The starting design is a 72-residue minibinder with three helices, set against a bacterial phage tail protein (the sequence shown may be a single domain of it). Nothing here is measured in a laboratory: the structures and outcomes are all computed predictions.

Target sequence: MIDIADLVTRLSDKSVKTPPWVDVKEISDLSTLDISRSGTRGITLFVFSQGERAAADVRGSGPYLQTITETIGVLIVAKVVNDNKFDFTPVRQALRERLFGWSPNADYEPFWLGDGRLMNVQKGQVTWLDNFITEYTEDQNRYGS

Starting design: HPNSPEALEEQERDQREFNRLYNALFSKLDERGASDEEMDAYGRALLASARDAPPEAERNRRYRAFLRRELS

Structure prediction before any mutation:
Amino acid sequence: MIDIADLVTRLSDKSVKTPPWVDVKEISDLSTLDISRSGTRGITLFVFSQGERAAADVRGSGPYLQTITETIGVLIVAKVVNDNKFDFTPVRQALRERLFGWSPNADYEPFWLGDGRLMNVQKGQVTWLDNFITEYTEDQNRYGS
Amino acid sequence: HPNSPEALEEQERDQREFNRLYNALFSKLDERGASDEEMDAYGRALLASARDAPPEAERNRRYRAFLRRELS
């Protein structure tokens, strides 16, 4: 399971390039987020796991060996001042530059792109969800069987 | 592979077209003096145009279709 704090660190890093967002926060899921009260001026990212899915065992016999796929959601929340107009391309590009092809450690495949979608449009605020997907291998031998 | 060069190029074109249509609609609403309530209604209608849609690509396609209709 991904440690979301590693993504928050990666996305908050200003040492090479200043990101277009002003804050990055971990959340447990979208259903508990009150965006109208949580957002600040500018762009805020909310990062969360959307869950894991295990593939069938590939070892065939003996201890199980399974690929685990994990999907990470990044919610882009933009507080907009001019008639809901917003260009999602620069912020999505900056997000991809940091996560696409990057892994938090050697156990995980570098992230690849999942799908993205528009999530909300209301006065003063627009939101977009981008998904990032990775994999790791779970080996039953690690559990002493 | 879901991230083939061809798929990434198509996603980029689709994003540019979405941005163009999205901002054209809200610029049009602003120019005619639309109220905050009317703008929020258009936002809700845009999202509803793809409610319960199948895969994400189809959802995004429906968003663009809605926007094209409202701009025509």
């Amino acid at each position: 399971m991904i440690d979301i704090a590693d993504l928050v660190t990666r996305l908050s890093d200003k040492s090479v390039k200043t990101p277009p967002w002003v804050d990055v926060k971990e959340i447990s899921d979208l259903s508990t987020l009150d965006i109208s009260r949580s957002g600040t001026r500018g762009i805020t990212l909310f990062v969360f796991s959307q869950g894991e899915r295990a593939a069938a065992d590939v070892r065939g016999s003996g201890p199980y060996l399974q690929t685990i796929t994990e999907t990470i959601g990044v919610l882009i929340v933009a507080k907009v001042v001019n008639d809901n107009k917003f260009d999602f391309t620069p912020v999505r590009q900056a997000l991809r530059e940091r996560l696409f092809g990057w892994s938090p450690n050697a156990d995980y495949e570098p992230f690849w792109l999942g799908d993205g979608r528009l999530m909300n449009v209301q006065k003063g605020q627009v939101t977009w969800l981008d998904n990032f997907i990775t994999e790791y291998t779970e080996d039953q031998n690690r559990y002493g069987s | 592979h879901p991230n083939s060069p061809e798929a990434l190029e198509e996603q980029e074109r689709d994003q540019r077209e979405f941005n163009r249509l999205y901002n054209a609609l809200f610029s049009k609403l602003d120019e005619r003096g639309a109220s905050d309530e009317e703008m929020d209604a258009y936002g809700r209608a845009l999202l509803a145009s793809a409610r319960d849609a199948p895969p994400e690509a189809e959802r995004n396609r429906r968003y663009r279709a809605f926007l094209r209709r409202e701009l025509s």

Every target residue discussed is numbered 83 or higher, so lower numbers always belong to the binder. The binder's first helix runs from the target's Phe100, past Arg96 and Arg92, to the loop spanning Asp83 to Asp87. Its second helix lies against the target's Leu118 to Lys123, and its third meets Asp115 to Arg117. Each candidate is made from, and compared with, the best design so far, called the parent sequence.

The first candidate is F18Y/N23D, and the model says it greatly weakens the interface. In the parent sequence, Phe18 rests on the target's Phe88 and Trp128, while Asn23 lies against Lys85 and hydrogen-bonds to the Phe86 backbone. The edited binder settles into a different pose, with Tyr18 at Arg117 and Met119 and Asp23 only grazing Val121. Either the added hydroxyl or the new charge could be responsible.

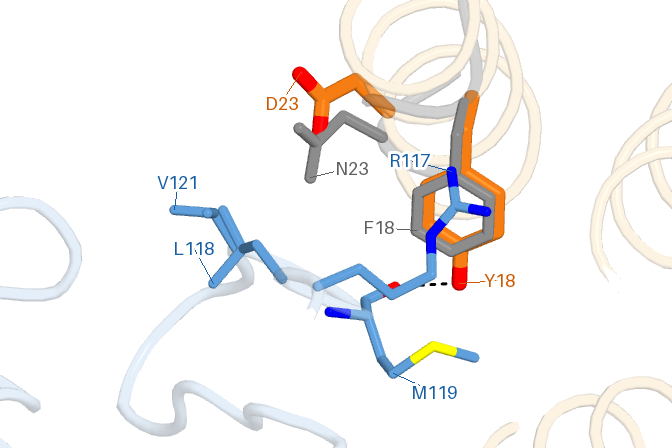
F18Y/N23D near target Arg117, Leu118, Met119 and Val121, with the old binder laid onto the new pose; old side chains are gray, new ones orange and target residues blue. In every panel, a dashed line is a polar contact in that particular model; some don't hold up in repeat predictions, and the text doesn't count them.

On this prediction, L46R would make binding much weaker. Leu46, in the second helix, sits against the target's Leu118, and with arginine there the model cannot place the binder reliably. A long, charged side chain is probably a poor partner for this nonpolar spot.

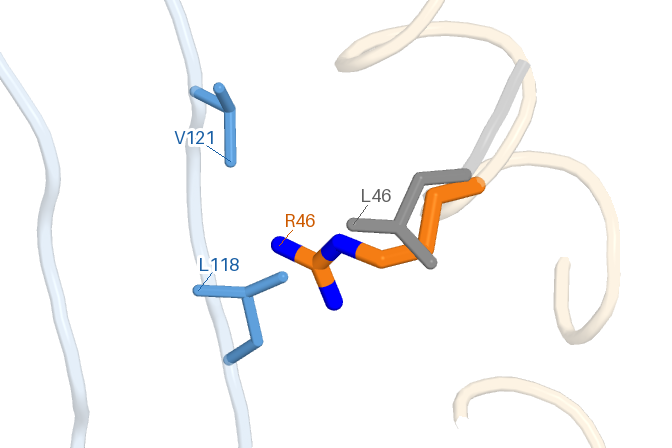
L46R laid onto the parent's pose, with target Leu118 and Val121.

What N23Q/F26L does is sharply reduce predicted binding. It lengthens the amide that reaches the target's Phe86 backbone and removes the aromatic ring lying on Asn84 and Val121. No dependable pose emerges, so the two effects cannot be separated.

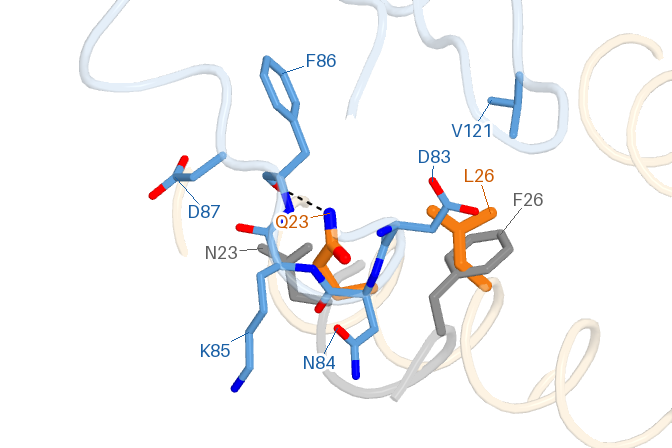
N23Q/F26L with the target's Asp83 to Asp87 and Val121.

The Q11I edit seems to help in the model. Gln11, in the first helix, hydrogen-bonds to the target's Arg96, whereas Ile11 only brushes Arg92, Arg96 and Leu113. Nearby, binder Glu12 gains a salt bridge to Arg96 and Leu8 gains contact with Leu113. Removing the amide may free Arg96 for a charged partner. This candidate becomes the parent sequence.

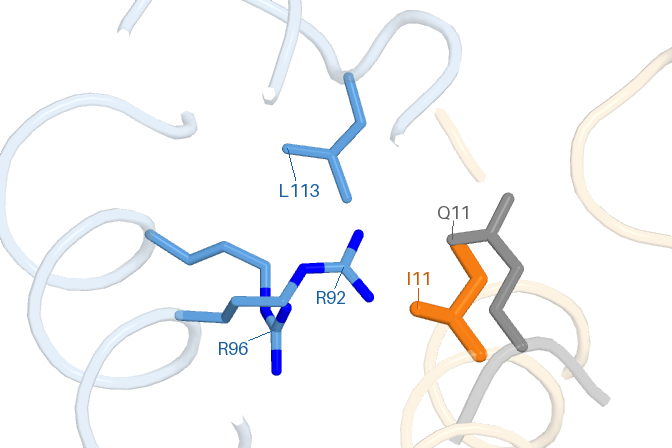
Q11I with target Arg92, Arg96 and Leu113.

The modelled interface after N3Q/R16N is far less stable. Gln3, in the binder's opening loop, keeps the hydrogen bond that Asn3 makes to the target's Leu113 backbone but loses Phe100. Asn16 gains a hydrogen bond to Thr89, which Arg16 hardly reaches. However, the His1–Trp112 and Leu8–Leu113 contacts and the Glu12–Arg96 salt bridge disappear, suggesting that this end of the binder loosens.

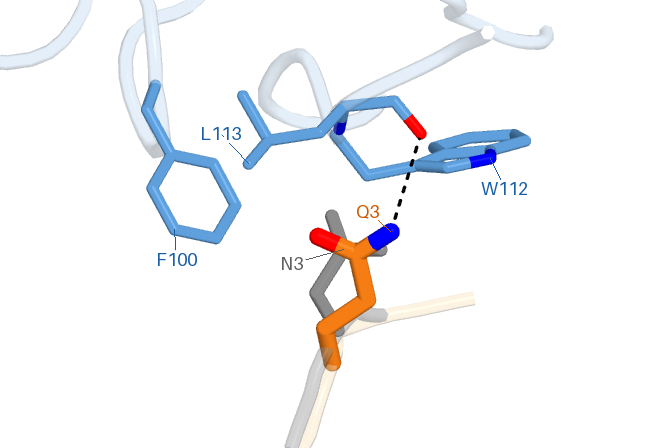
N3Q with target Phe100, Trp112 and Leu113.

The model says Y22Q/S27D/Y63W weakens the interface. Tyr22 covers the target's Asn84, Lys85 and Val121 and hydrogen-bonds to the Asn84 backbone, while Gln22 merely skims that surface. Asp27 turns a hydrogen bond with Lys85 into a salt bridge, and Trp63 spreads from Leu118 onto Arg117 and Trp128. These gains may not repay the lost ring, particularly as Phe18 leaves Trp128 and Asn23 loses its bond to Phe86.

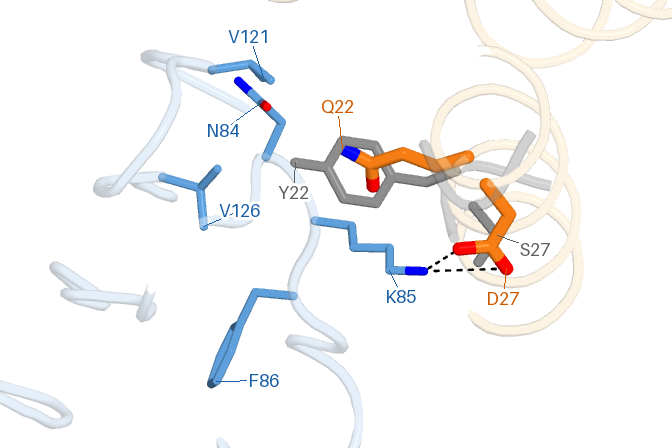
Y22Q/S27D with target Asn84, Lys85, Phe86, Val121 and Val126.

With L8M/D40G, predicted binding is much weaker. Met8 touches the target's Phe100 and Leu113 just as Leu8 does. Gly40, though, gives up the contact Asp40 makes with Gln122 and its hydrogen bond to the Lys123 backbone, and the Glu12–Arg96 salt bridge also goes. Glycine tends to destabilize helices, which makes it the likelier culprit, although it is not tested alone.

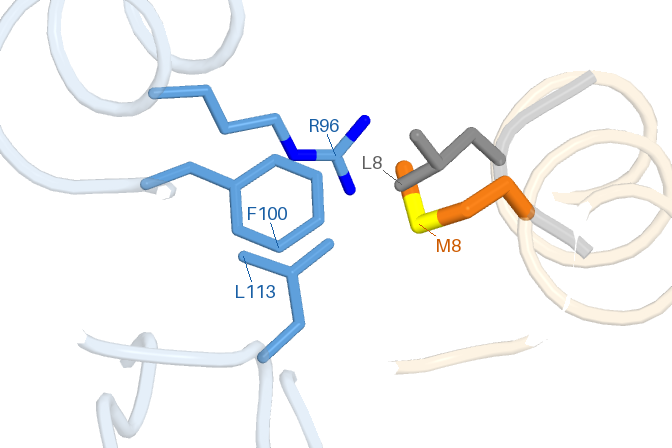
L8M with target Arg96, Phe100 and Leu113.

What D40Q does is reduce predicted binding. Gln40 still lies against the target's Gln122 but makes no hydrogen bond to the Lys123 backbone. Since glycine loses that bond too, the short carboxylate of aspartate appears well matched to this site.

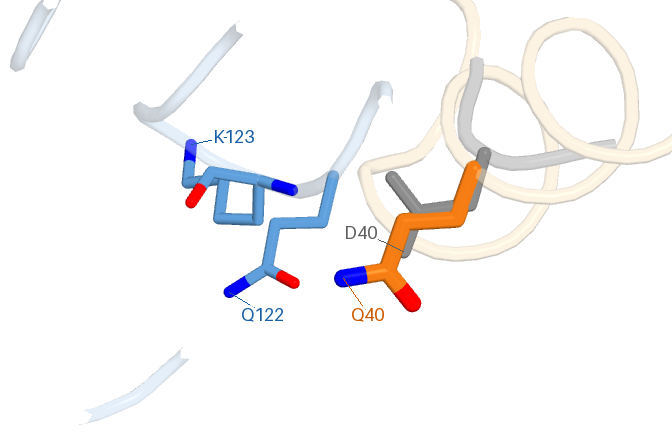
D40Q with target Gln122 and Lys123.

The N19D/M39Q pair appears to help the modelled interface. Asn19 hydrogen-bonds to the target's Asp87 and Thr89. Asp19 keeps a bond to Thr89 and adds bonds to the backbone of Phe88 and Thr89, where a target helix begins. Exposed backbone NH groups at a helix start suit a carboxylate, which may offset the like charge of Asp87. Gln39 hydrogen-bonds to Asn84, which Met39 scarcely touches, and binder Gln15 and Arg16 close in on Phe88 and Thr89. The credit cannot be divided, and both edits are carried forward.

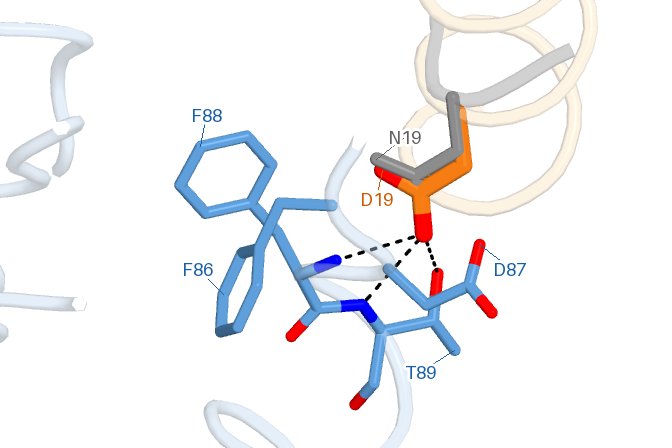
N19D with target Phe86, Asp87, Phe88 and Thr89.

The interface after L8I is predicted to be about as stable as before. Isoleucine meets the target's Phe100 and Leu113 as leucine does, so this nonpolar patch seems to accept either shape. The parent sequence keeps Leu8.

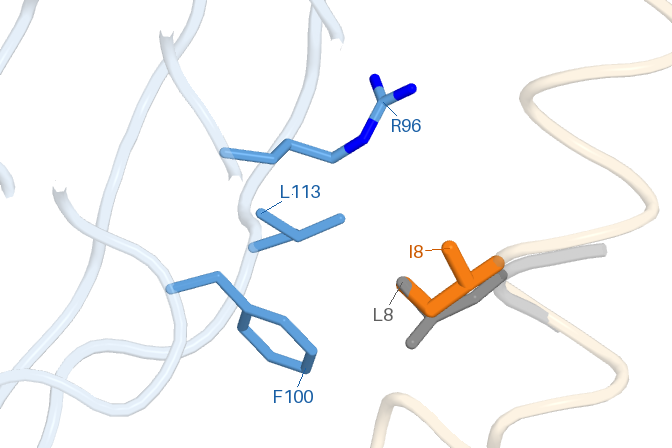
L8I with target Arg96, Phe100 and Leu113.

The model says E9A/E12D/L47V strengthens the interface. Position 9 has no lasting target contact before or after, Asp12 retains the salt bridge to Arg96, and Val47 touches Leu118, Met119 and Asn120 as Leu47 does. These contacts alone do not explain the gain. Shorter side chains may let the binder seat more closely, since Phe26 now reaches Lys85, Asp30 pairs with Lys123, and Tyr63 hydrogen-bonds to the Leu118 backbone. All three edits enter the parent sequence.

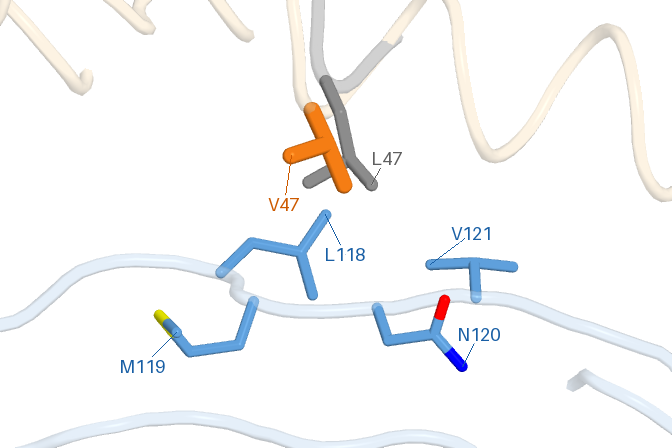
L47V with the target's Leu118 to Val121.

On this prediction, Q15V would make binding weaker. Gln15 stretches across the target's Phe88, Thr89, Arg92 and Trp128, hydrogen-bonding to Arg92 and, through its own backbone, to Thr89. Val15 touches only Thr89 and Arg92 and makes neither bond. The position seems to need both reach and a polar tip.

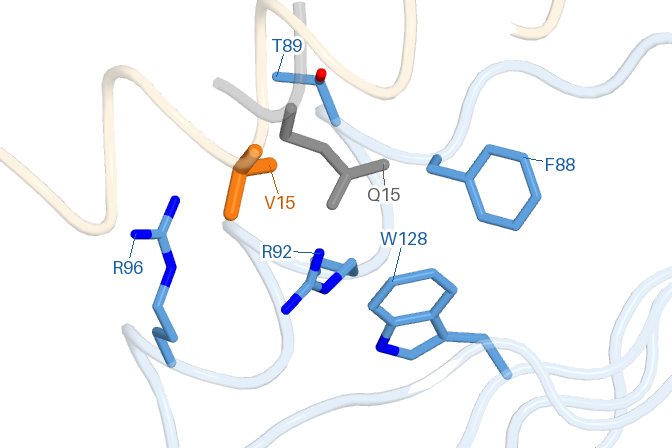
Q15V with target Phe88, Thr89, Arg92, Arg96 and Trp128.

What D19K/N23D/V47Y does is cut predicted binding severely, leaving no trustworthy pose. Lys19 puts a positive charge where aspartate accepts backbone hydrogen bonds. Asp23 replaces an amide bonded to the target's Phe86 backbone and Asp87, and Tyr47 brings a large ring to the Leu118 to Asn120 strand. Any of these could disrupt the fit.

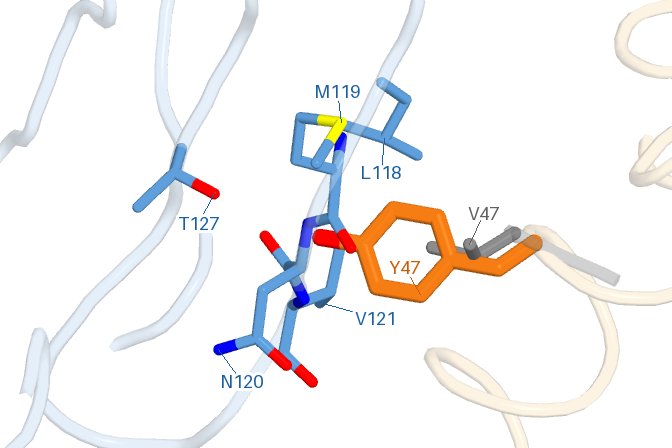
V47Y laid onto the parent's pose, with the target's Leu118 to Val121 and Thr127.

The I11Q/Q15M/D19S combination seems to hurt in the model. Gln11, like Ile11, makes only slight contact. Met15 shifts from the target's Phe88 and Trp128 toward Gln93 and Arg96, losing the hydrogen bonds of Gln15. Ser19 preserves the bonds to Phe88 and Thr89 but packs less, and the Asp12–Arg96 salt bridge is lost. The result agrees with the earlier evidence at positions 11 and 15 without isolating either.

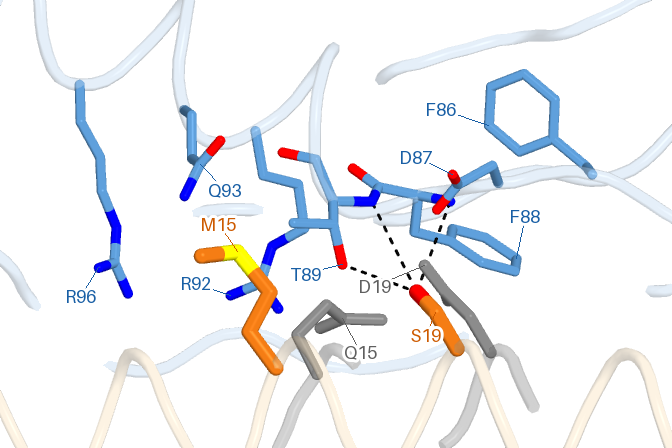
Q15M/D19S with the target's Phe86 to Thr89, Arg92, Gln93 and Arg96.

The interface after F18L is plausibly as stable as before, according to the model. Phe18 touches the target's Phe88, Leu118 and Trp128, while Leu18 keeps only Trp128. A smaller nonpolar side chain apparently suffices, though the parent sequence retains Phe18.

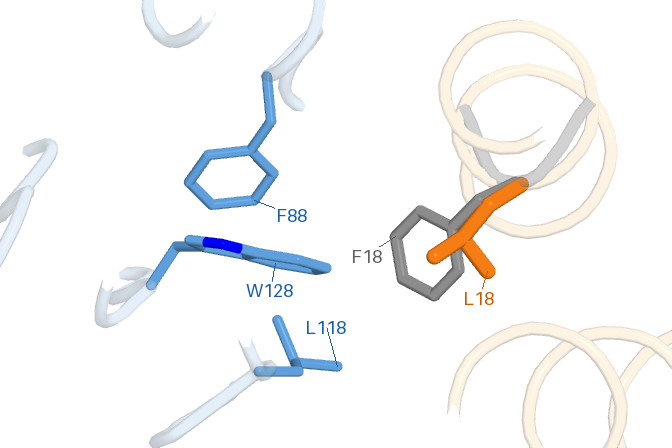
F18L with target Phe88, Leu118 and Trp128.

The model says D30Q leaves the interface about as strong as it was. Asp30 forms salt bridges with the target's Lys85 and Lys123 but sits near the negative Asp83. Gln30 instead hydrogen-bonds to Asp83, Asn84 and Lys85. Losing both attraction and repulsion may be an even trade, and Asp30 stays.

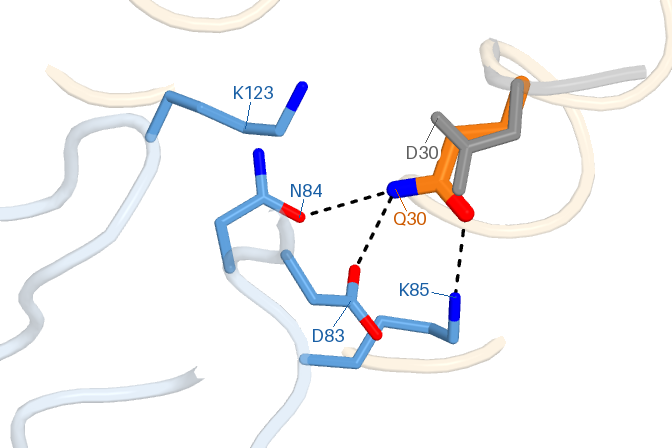
D30Q with target Asp83, Asn84, Lys85 and Lys123.

On this prediction, I11Q/V47L would make binding much weaker. Both edits restore starting residues: Gln11 again hydrogen-bonds to the target's Arg96, and Leu47 touches the same strand residues as Val47. Between them, Gln15 loses Phe88, Arg16 loses its backbone bond to Thr89, and Phe18 loses Leu118. The two positions may therefore act by influencing how their neighbors sit. The parent sequence is unchanged.

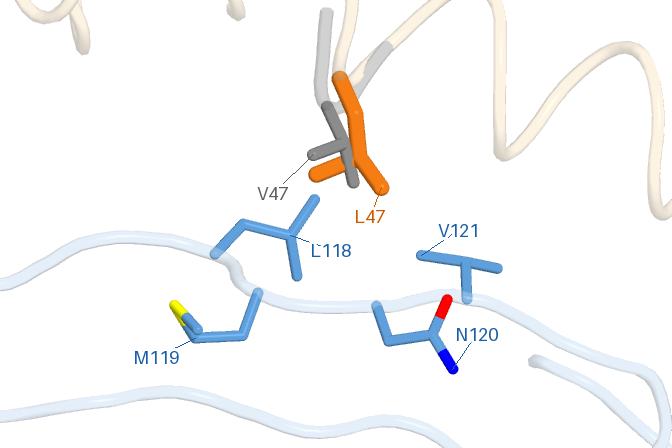
V47L with the target's Leu118 to Val121.

The best design overall carries E9A/Q11I/E12D/N19D/M39Q/L47V. It is predicted to bind far better than the starting design, and the model is confident of its interface.

Final design: HPNSPEALAEIDRDQREFDRLYNALFSKLDERGASDEEQDAYGRALVASARDAPPEAERNRRYRAFLRRELS

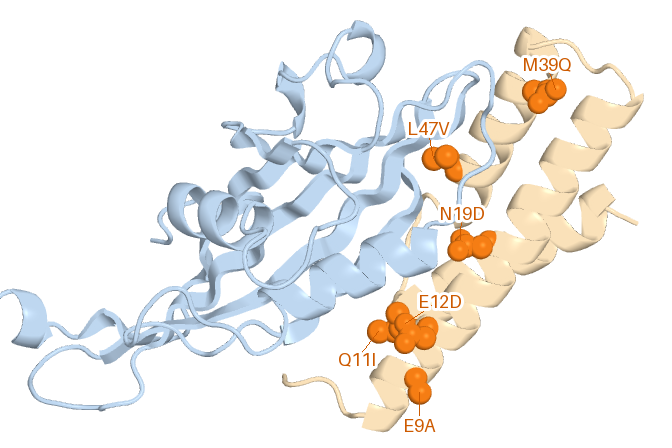
The final complex, with the target pale blue, the binder pale orange and side chains that differ from the start as orange spheres.

Against this target, the predictions favor a first helix combining nonpolar contacts with well-placed hydrogen bonds. Leucine or isoleucine at 8 suits the target's Phe100 and Leu113, isoleucine is preferred to glutamine at 11, and an acid at 12 pairs with Arg96. Gln15 spans Phe88 to Arg92, and phenylalanine or leucine at 18 covers Trp128. In the second helix, the predictions favor Asp40 at the Lys123 backbone and nonpolar Leu46 on Leu118. Position 30 accepts either aspartate or glutamine.

Other preferences rest only on combined edits: Asn3 at the target's Leu113, Asp19 at the start of the Phe88 helix, Gln39 at Asn84, a compact Val47 on the strand, and Tyr22, Asn23 and Phe26 along the Asn84 to Asp87 loop. The clearest things to avoid are arginine at 46, valine at 15 and glutamine at 40. Glycine at 40 and any replacement of Asn23 also warrant caution, since every candidate containing one is predicted to bind far less well.